Biochemist: The target is a DUF5659 domain-containing protein from Clostridium, with this sequence: MNNLNEKYYSVHSLMLANAITFITGLKPMKFDDVNREDKKVFSFEKTEELIEAMNILNEAKNKLRR

The starting antibody Fv, numbered sequentially along each chain, is: VH: QVQLVQSGAELKKPGASVKLSCKASGYTFTSHDMSWVKQATGQGLEWIGEINPETGAAYYNEKFKGRATLTADKSTSTAYMELRSLRSEDSAVYFCARQDEDSFFDIWGTGTTVTVSS VL: DIQMTQSPSSLSASVGDRVTITCKASDHVFGYLAWYQQKPGQAPRLLISGASVLDTGVPSRFSGSGTGKDYTLTISSLQPEDFATYYCQQSFSYPFTFGGGTKVEIK

Folding the sequences together gives this model.
């Protein structure tokens, strides 16, 4: 569990997970959320590419949402 | 118009339980998750947990697991938090808060003061 | 757990001052960051969501910025009604966590 948290970010939004895959081609591991039984979690490796992708998506969302 | 109205102040002894209510109005109760947040006197904010009022699915901060229970009654648009085995450090104001899609708390309840004293 | 470290814990300022409050996360929260204002005896009020998006009805003198782990709330010209305690909160990872708060007081 701790090793996975050191190597992976857990993305809880399907829309965000799909957006990451769309712009990078990275594919997540998909799990049932151990914390929320009614949700899925999408795990991506903690890489510079992933961090950059998530920052780009956040900046785009902020610009378009204001 | 959107409101979360919480139950009144509670005075409890150590070891007792308390069940707080949070009545929602002005929006579709089941369309947003509901969080509960603790604020001890002169202290910061601490997240207790959340519930999906449509499904009843809940998740708890580890610090409150085993003592806190979150429930929701769709027919009355009311969320509840029960805290068991009360201790003096449970003395605090407890807020319910509506979550938006990104789990930010866009509407907060009025707060319920719980005092635990012997 | 992601720790949120807020600085300063308190500050004194005059009406008209520019006030800057910072919030540092122990791991990336990728803009899943809110700012709340709380006055004594009241519930917190959402000011900013998504690190930089003003909530409805929040005056434009409030602004938020930041990416990754480092976030800032700015009040461009402090008004009398802005003396309050401010909290950041991350919602990227369970459990959701708050900064320790920044009390803005009258100089």
């Amino acid at each position: 569990m701790n090793n996975l948290n050191e190597k992976y970010y857990s993305v809880h939004s399907l829309m965000l997970a799909n957006a990451i895959t769309f712009i990078t081609g990275l594919k997540p591991m998909k799990f049932d959320d151990v914390n929320r039984e009614d949700k899925k979690v999408f795990s991506f490796e903690k890489t510079e590419e992933l961090i950059e992708a998530m920052n780009i998506l956040n900046e785009a969302k902020n610009k378009l949402r204001r | 118009q959107v409101q979360l109205v919480q139950s009144g102040a509670e005075l409890k002894k150590p070891g007792a339980s308390v069940k707080l209510s949070c009545k929602a109005s002005g929006y579709t109760f089941t369309s947003h998750d509901m969080s509960w947040v603790k604020q001890a006197t002169g202290q910061g904010l601490e997240w207790i947990g959340e519930i999906n009022p449509e499904t009843g699915a809940a998740y708890y901060n580890e610090k409150f697991k085993g003592r806190a229970t979150l429930t929701a009654d769709k027919s009355t648009s009311t969320a509840y938090m029960e805290l068991r085995s009360l201790r003096s450090e449970d003395s605090a104001v407890y807020f319910c808060a509506r979550q938006d899609e990104d789990s930010f708390f866009d509407i907060w309840g009025t707060g319920t003061t719980v005092t635990v004293s012997s | 757990d992601i720790q949120m470290t807020q600085s300063p814990s308190s500050l004194s300022a005059s009406v008209g001052d520019r006030v800057t409050i910072t919030c540092k996360a122990s791991d990336h929260v990728f803009g899943y960051l809110a700012w709340y204002q709380q006055k004594p005896g009241q519930a917190p009020r959402l000011l900013i969501s998504g690190a930089s998006v003003l909530d409805t009805g929040v005056p434009s003198r409030f602004s938020g910025s930041g990416t990754g782990k480092d976030y800032t709330l700015t009040i461009s010209s402090l008004q009398p009604e802005d003396f309050a305690t401010y909290y950041c909160q991350q919602s990227f990872s369970y459990p959701f966590t708050f900064g320790g708060g920044t009390k803005v007081e009258i100089k």

Structural biologist: Every structure here, and every rise, fall or lack of change in binding, is computed rather than measured.

Biochemist: What happens with light-chain F30D, in CDR-L1?

Structural biologist: Computed binding goes down, so the starting design remains the baseline. The phenylalanine lies against target Y9, I51 and M54, a largely hydrophobic patch that probably suits a small, charged aspartate poorly. The mutant has no reliable pose to confirm that.

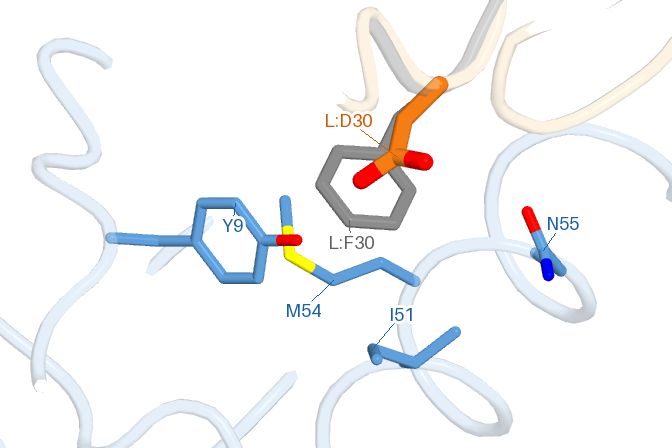
Light-chain F30D is overlaid on the earlier pose near target Y9, I51, M54 and N55, with the old side chain gray, the new one orange and target residues blue. These views use one predicted model apiece and draw its polar contacts as dashes; only those that persist from model to model count as bonds in the text.

Biochemist: And heavy-chain T55D, in CDR-H2?

Structural biologist: Computed binding holds about level, and the baseline stays. Threonine hydrogen-bonds to target D38, whereas aspartate finds no stable partner, perhaps because like charges repel. The pose shifts: heavy-chain D33 and E50 lose their salt bridges to target R36, while E50 gains one to target K39, which may compensate.

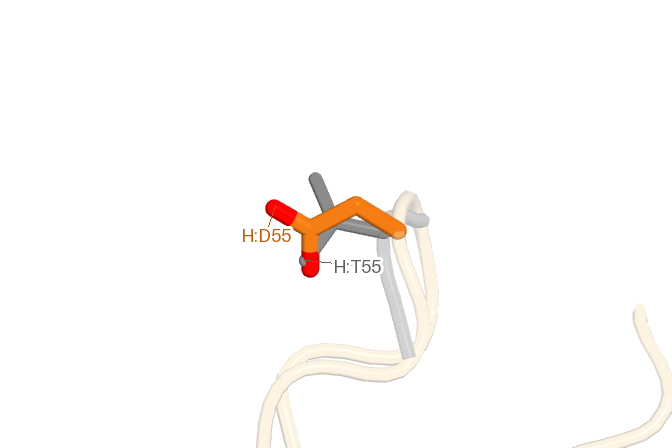
Heavy-chain T55D is shown with the old binder overlaid on the new pose and no target residue near enough to draw.

Biochemist: What about heavy-chain T55Y?

Structural biologist: That sends computed binding down, so threonine stays. Tyrosine also has a hydroxyl, but its bulk may prevent it from reproducing the hydrogen bond to target D38. The pose is too uncertain to tell.

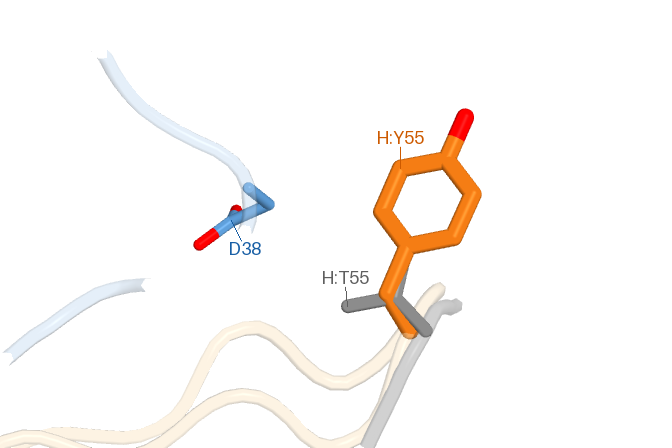
Heavy-chain T55Y is shown beside target D38.

Biochemist: How does light-chain F30I fare?

Structural biologist: Computed binding goes down sharply, and the edit is dropped. No dependable pose emerges. Isoleucine is hydrophobic but branched, so I suspect it cannot replace the flat ring against target Y9, I51 and M54.

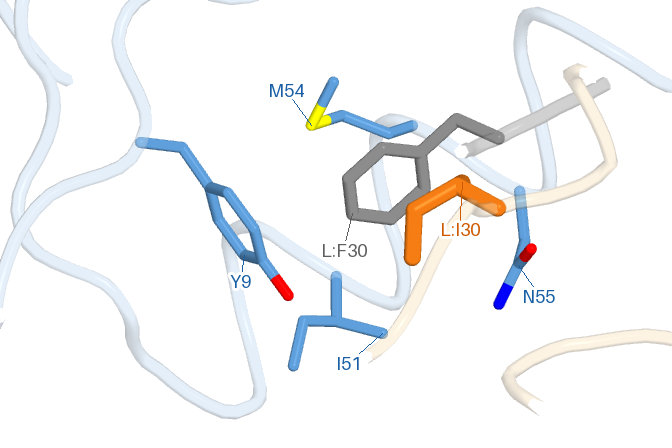
Light-chain F30I is shown with target Y9, I51, M54 and N55.

Biochemist: What does heavy-chain Y59N do, in CDR-H2?

Structural biologist: Computed binding goes up, and this mutant becomes the baseline. Both tyrosine and asparagine rest against target N35 and R36, so the contacts don't explain the gain. A compact amide may simply fit this polar loop better than a large ring.

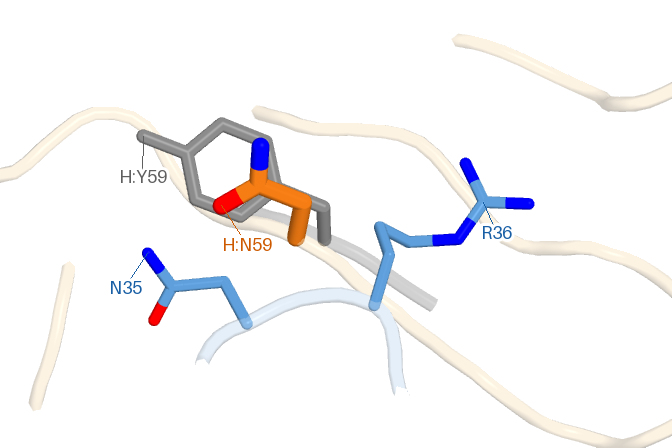
Heavy-chain Y59N is shown next to target N35 and R36.

Biochemist: And light-chain F30L on that baseline?

Structural biologist: Down goes computed binding, by a large margin, so phenylalanine stays. The mutant cannot be placed with confidence. As with isoleucine, being hydrophobic seems insufficient for the patch formed by target Y9, I51 and M54.

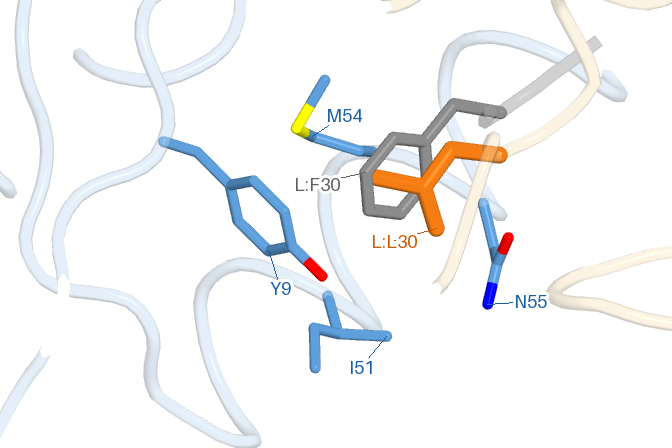
Light-chain F30L is shown with target Y9, I51, M54 and N55.

Biochemist: What about heavy-chain A58T, also in CDR-H2?

Structural biologist: With this edit computed binding goes up, and it joins Y59N in the baseline. Threonine, like alanine, only grazes target N35 and R36, so the benefit looks indirect. Heavy-chain E50, T55 and A57 gain packing against target R36, D38 and E37 respectively, although light-chain D27 loses its packing against target Y9. Threonine may settle CDR-H2 more snugly against the target loop.

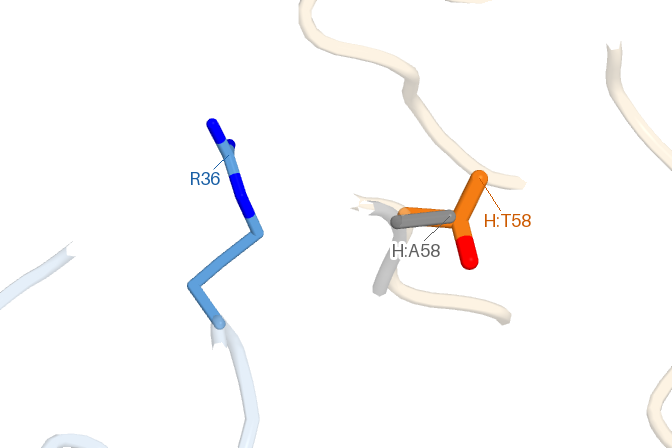
Heavy-chain A58T is shown near target R36.

Biochemist: What if the tyrosine returns, with heavy-chain N59Y?

Structural biologist: Computed binding goes down, so asparagine is kept. Either residue meets target N35 and R36. With tyrosine, heavy-chain K65 gains a hydrogen bond to target N35, but heavy-chain E50 and A57 and light-chain Y94 lose packing along that loop. Asparagine is thus preferred with or without heavy-chain T58, possibly because it lets its neighbors sit closer.

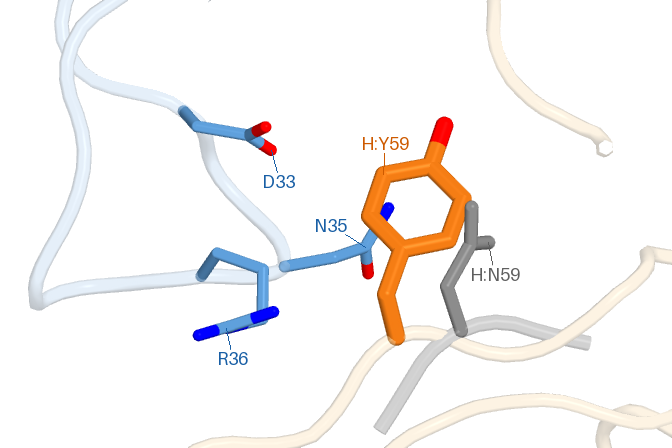
Heavy-chain N59Y is shown with target D33, N35 and R36.

Biochemist: How about light-chain Y32V, in CDR-L1?

Structural biologist: The mutant's computed binding goes down, and the baseline stands. Tyrosine only brushes target L16, and the shorter valine makes no lasting contact. Heavy-chain E50, T55 and A57 also lose packing, so the tyrosine may help position the binder despite touching so little.

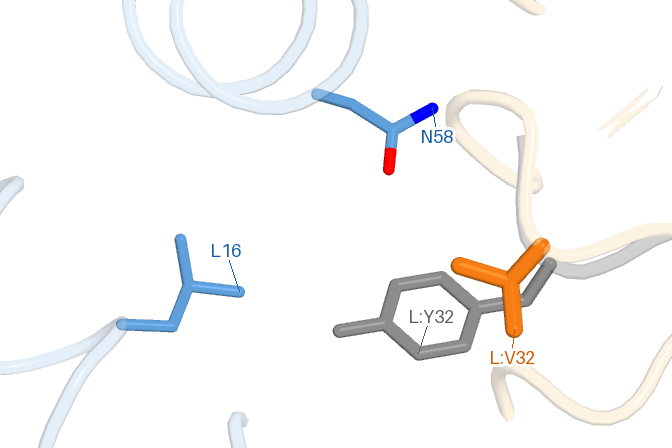
Light-chain Y32V is shown near target L16 and N58.

Biochemist: And its neighbor, light-chain G31M?

Structural biologist: Here computed binding goes up, and the edit enters the baseline. Glycine has no steady contact, while methionine reaches target E59 on a helix. Its flexible, nonpolar side chain plausibly lies along the glutamate's carbon stem. Light-chain D27 also regains its packing against target Y9.

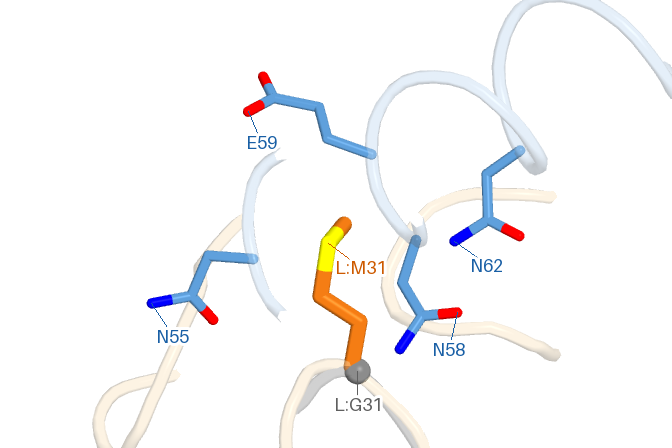
Light-chain G31M is shown with target N55, N58, E59 and N62.

Biochemist: What does light-chain F30L do with that methionine in place?

Structural biologist: Computed binding again goes down steeply, so the edit is rejected. Leucine keeps the contacts with target Y9 and M54 and a backbone hydrogen bond to target N58, but misses target I51. Light-chain D27 also loses its hydrogen bond and packing with target Y9. The phenylalanine ring appears to span the whole patch and steady the neighboring contacts.

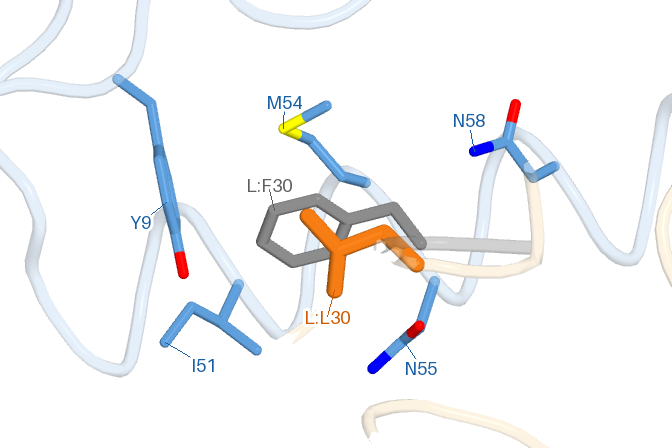
Light-chain F30L is shown with target Y9, I51, M54, N55 and N58.

Biochemist: What about heavy-chain D102T, in CDR-H3?

Structural biologist: It takes computed binding down, so aspartate remains. Aspartate forms a salt bridge with target K61, which the neutral threonine hardly touches. Losing that charge pair is the likely cost.

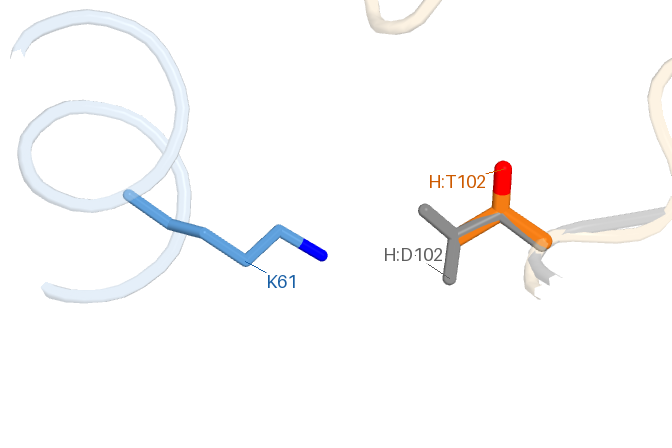
Heavy-chain D102T is shown beside target K61.

Biochemist: And light-chain F30W?

Structural biologist: Computed binding goes a long way down, and the baseline is unchanged. There is no trustworthy pose, but the larger ring system may not fit where phenylalanine meets target Y9, I51 and M54. Together with aspartate, isoleucine and leucine, this suggests that the site selects for a particular size and shape.

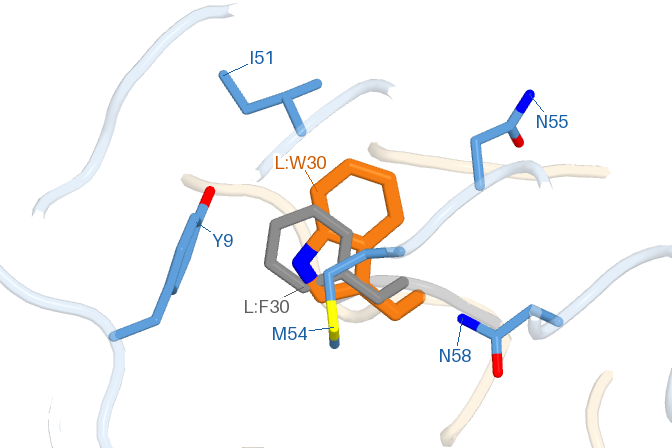
Light-chain F30W is shown with target Y9, I51, M54, N55 and N58.

Biochemist: How does light-chain M31Q compare?

Structural biologist: Computed binding goes down heavily, so methionine stays. Glutamine is similar in length but polar, and it gives up the packing against target E59 for glancing contacts with target N58 and N62. The pose shifts, and heavy-chain D33 and E50 lose their salt bridges to target R36, with E50 turning to target K39. Nonpolar character seems to matter here beyond mere reach.

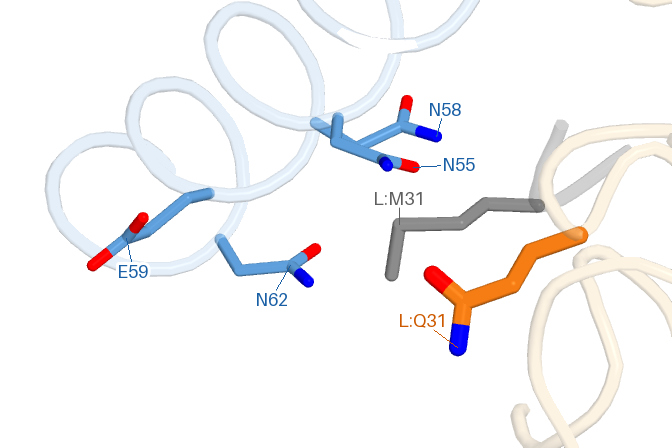
Light-chain M31Q is shown with target N55, N58, E59 and N62.

Biochemist: What happens with light-chain F92H, in CDR-L3?

Structural biologist: Computed binding goes down, and the edit is set aside. Phenylalanine sits against target Y9 and M54, while histidine only skims those residues and target S10 and H12. Its smaller, more polar ring probably covers this hydrophobic surface less well.

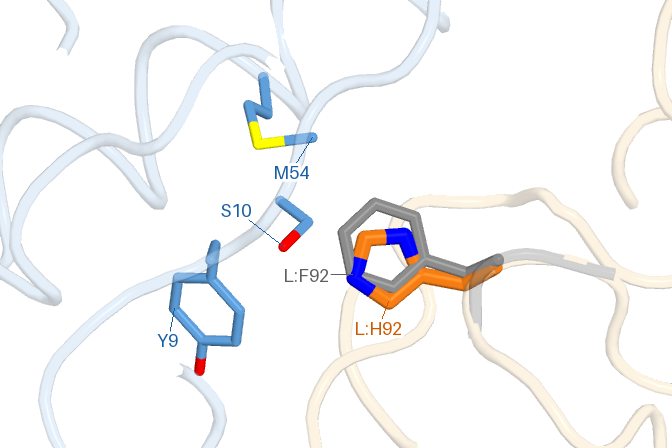
Light-chain F92H is shown with target Y9, S10 and M54.

Biochemist: And light-chain F92M?

Structural biologist: Computed binding is essentially unchanged, so the baseline keeps phenylalanine. Methionine preserves the packing against both target Y9 and M54, which suggests that a long, nonpolar side chain can stand in for the ring.

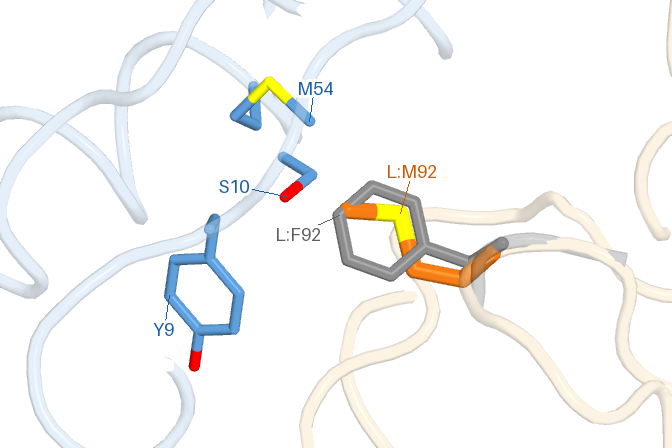
Light-chain F92M is shown with target Y9, S10 and M54.

Biochemist: What about light-chain F92L?

Structural biologist: This time computed binding goes down a great deal, and the edit is not kept. Leucine still meets target Y9 but loses target M54, and light-chain D27 loses its hold on target Y9. The shorter, branched side chain apparently cannot bridge both residues as phenylalanine and methionine do.

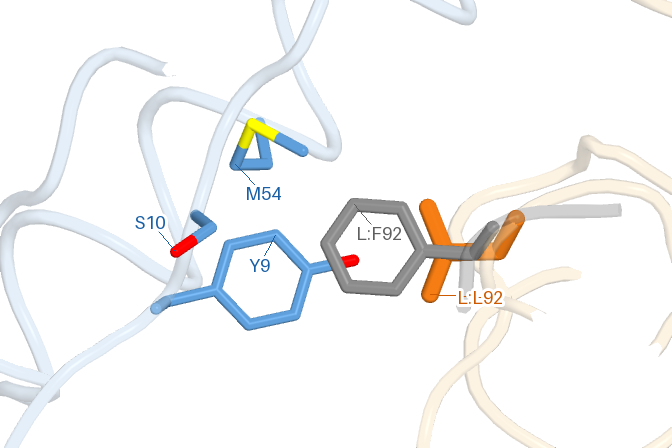
Light-chain F92L is shown with target Y9, S10 and M54.

Biochemist: And light-chain G50D, in CDR-L2?

Structural biologist: Computed binding goes far down, so glycine is retained. Its backbone hydrogen bond to target N62 gives way to a salt bridge from aspartate to target K61. The pose shifts, and heavy-chain D33 and E50 again lose their salt bridges to target R36, with E50 pairing with target K39. The new pairs evidently don't make up for the disruption. Heavy-chain T55D undergoes a similar shift with little effect, so the local loss at target N62 may matter too.

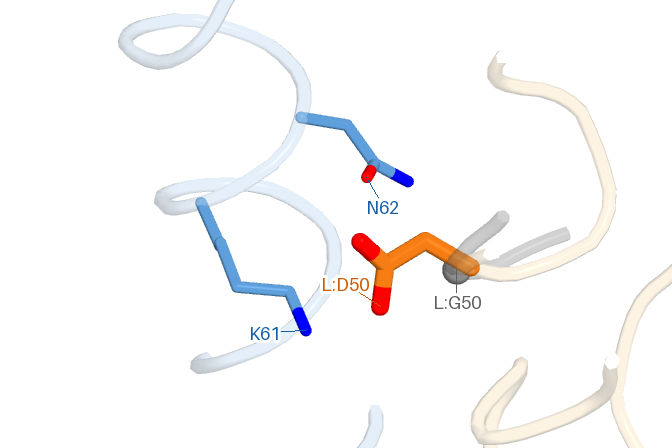
Light-chain G50D is shown near target K61 and N62.

Biochemist: Which design comes out best overall?

Structural biologist: The one with heavy-chain A58T + Y59N and light-chain G31M. Its predicted binding is far better than the starting design's, and its modelled interface is moderately confident. The sequence is: VH: QVQLVQSGAELKKPGASVKLSCKASGYTFTSHDMSWVKQATGQGLEWIGEINPETGATNYNEKFKGRATLTADKSTSTAYMELRSLRSEDSAVYFCARQDEDSFFDIWGTGTTVTVSS VL: DIQMTQSPSSLSASVGDRVTITCKASDHVFMYLAWYQQKPGQAPRLLISGASVLDTGVPSRFSGSGTGKDYTLTISSLQPEDFATYYCQQSFSYPFTFGGGTKVEIK

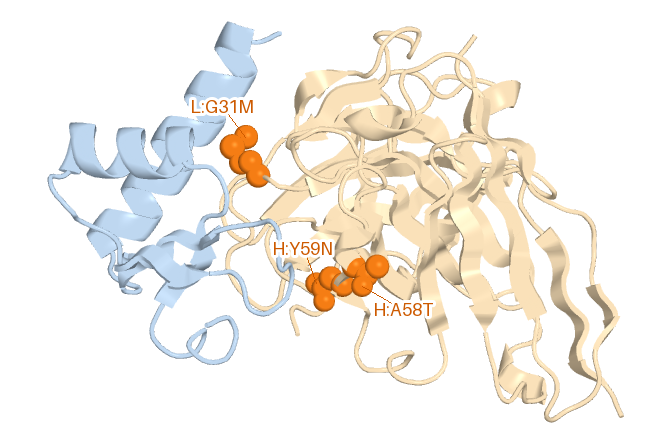
The whole final complex is shown with the target pale blue, the binder pale orange and the side chains that differ from the start as orange spheres.

Biochemist: So what does this target want from a binder?

Structural biologist: The predictions favor well-fitted nonpolar side chains over target Y9, I51 and M54: phenylalanine at light-chain 30, and phenylalanine or methionine at light-chain 92. Nearby, they favor methionine at light-chain 31 against target E59, tyrosine at light-chain 32, and glycine at light-chain 50 beside target N62.

The polar contacts call for complementary partners. Heavy-chain D102 pairs with target K61. Heavy-chain D33 and E50 pair with target R36, and light-chain D27 with target K46, though those acids are not edited here. Along the target loop from N35 to K39, the predictions favor compact polar residues, with threonine at heavy-chain 58 and asparagine at 59, while heavy-chain N52 and T55 hydrogen-bond to target D38.

They argue against replacing light-chain F30, even with another hydrophobic residue, and against leucine or histidine at light-chain 92, glutamine at light-chain 31 and tyrosine at heavy-chain 55 or 59. They also disfavor removing the charge at heavy-chain 102, or adding one at light-chain 50, where a new salt bridge comes with the loss of existing contacts.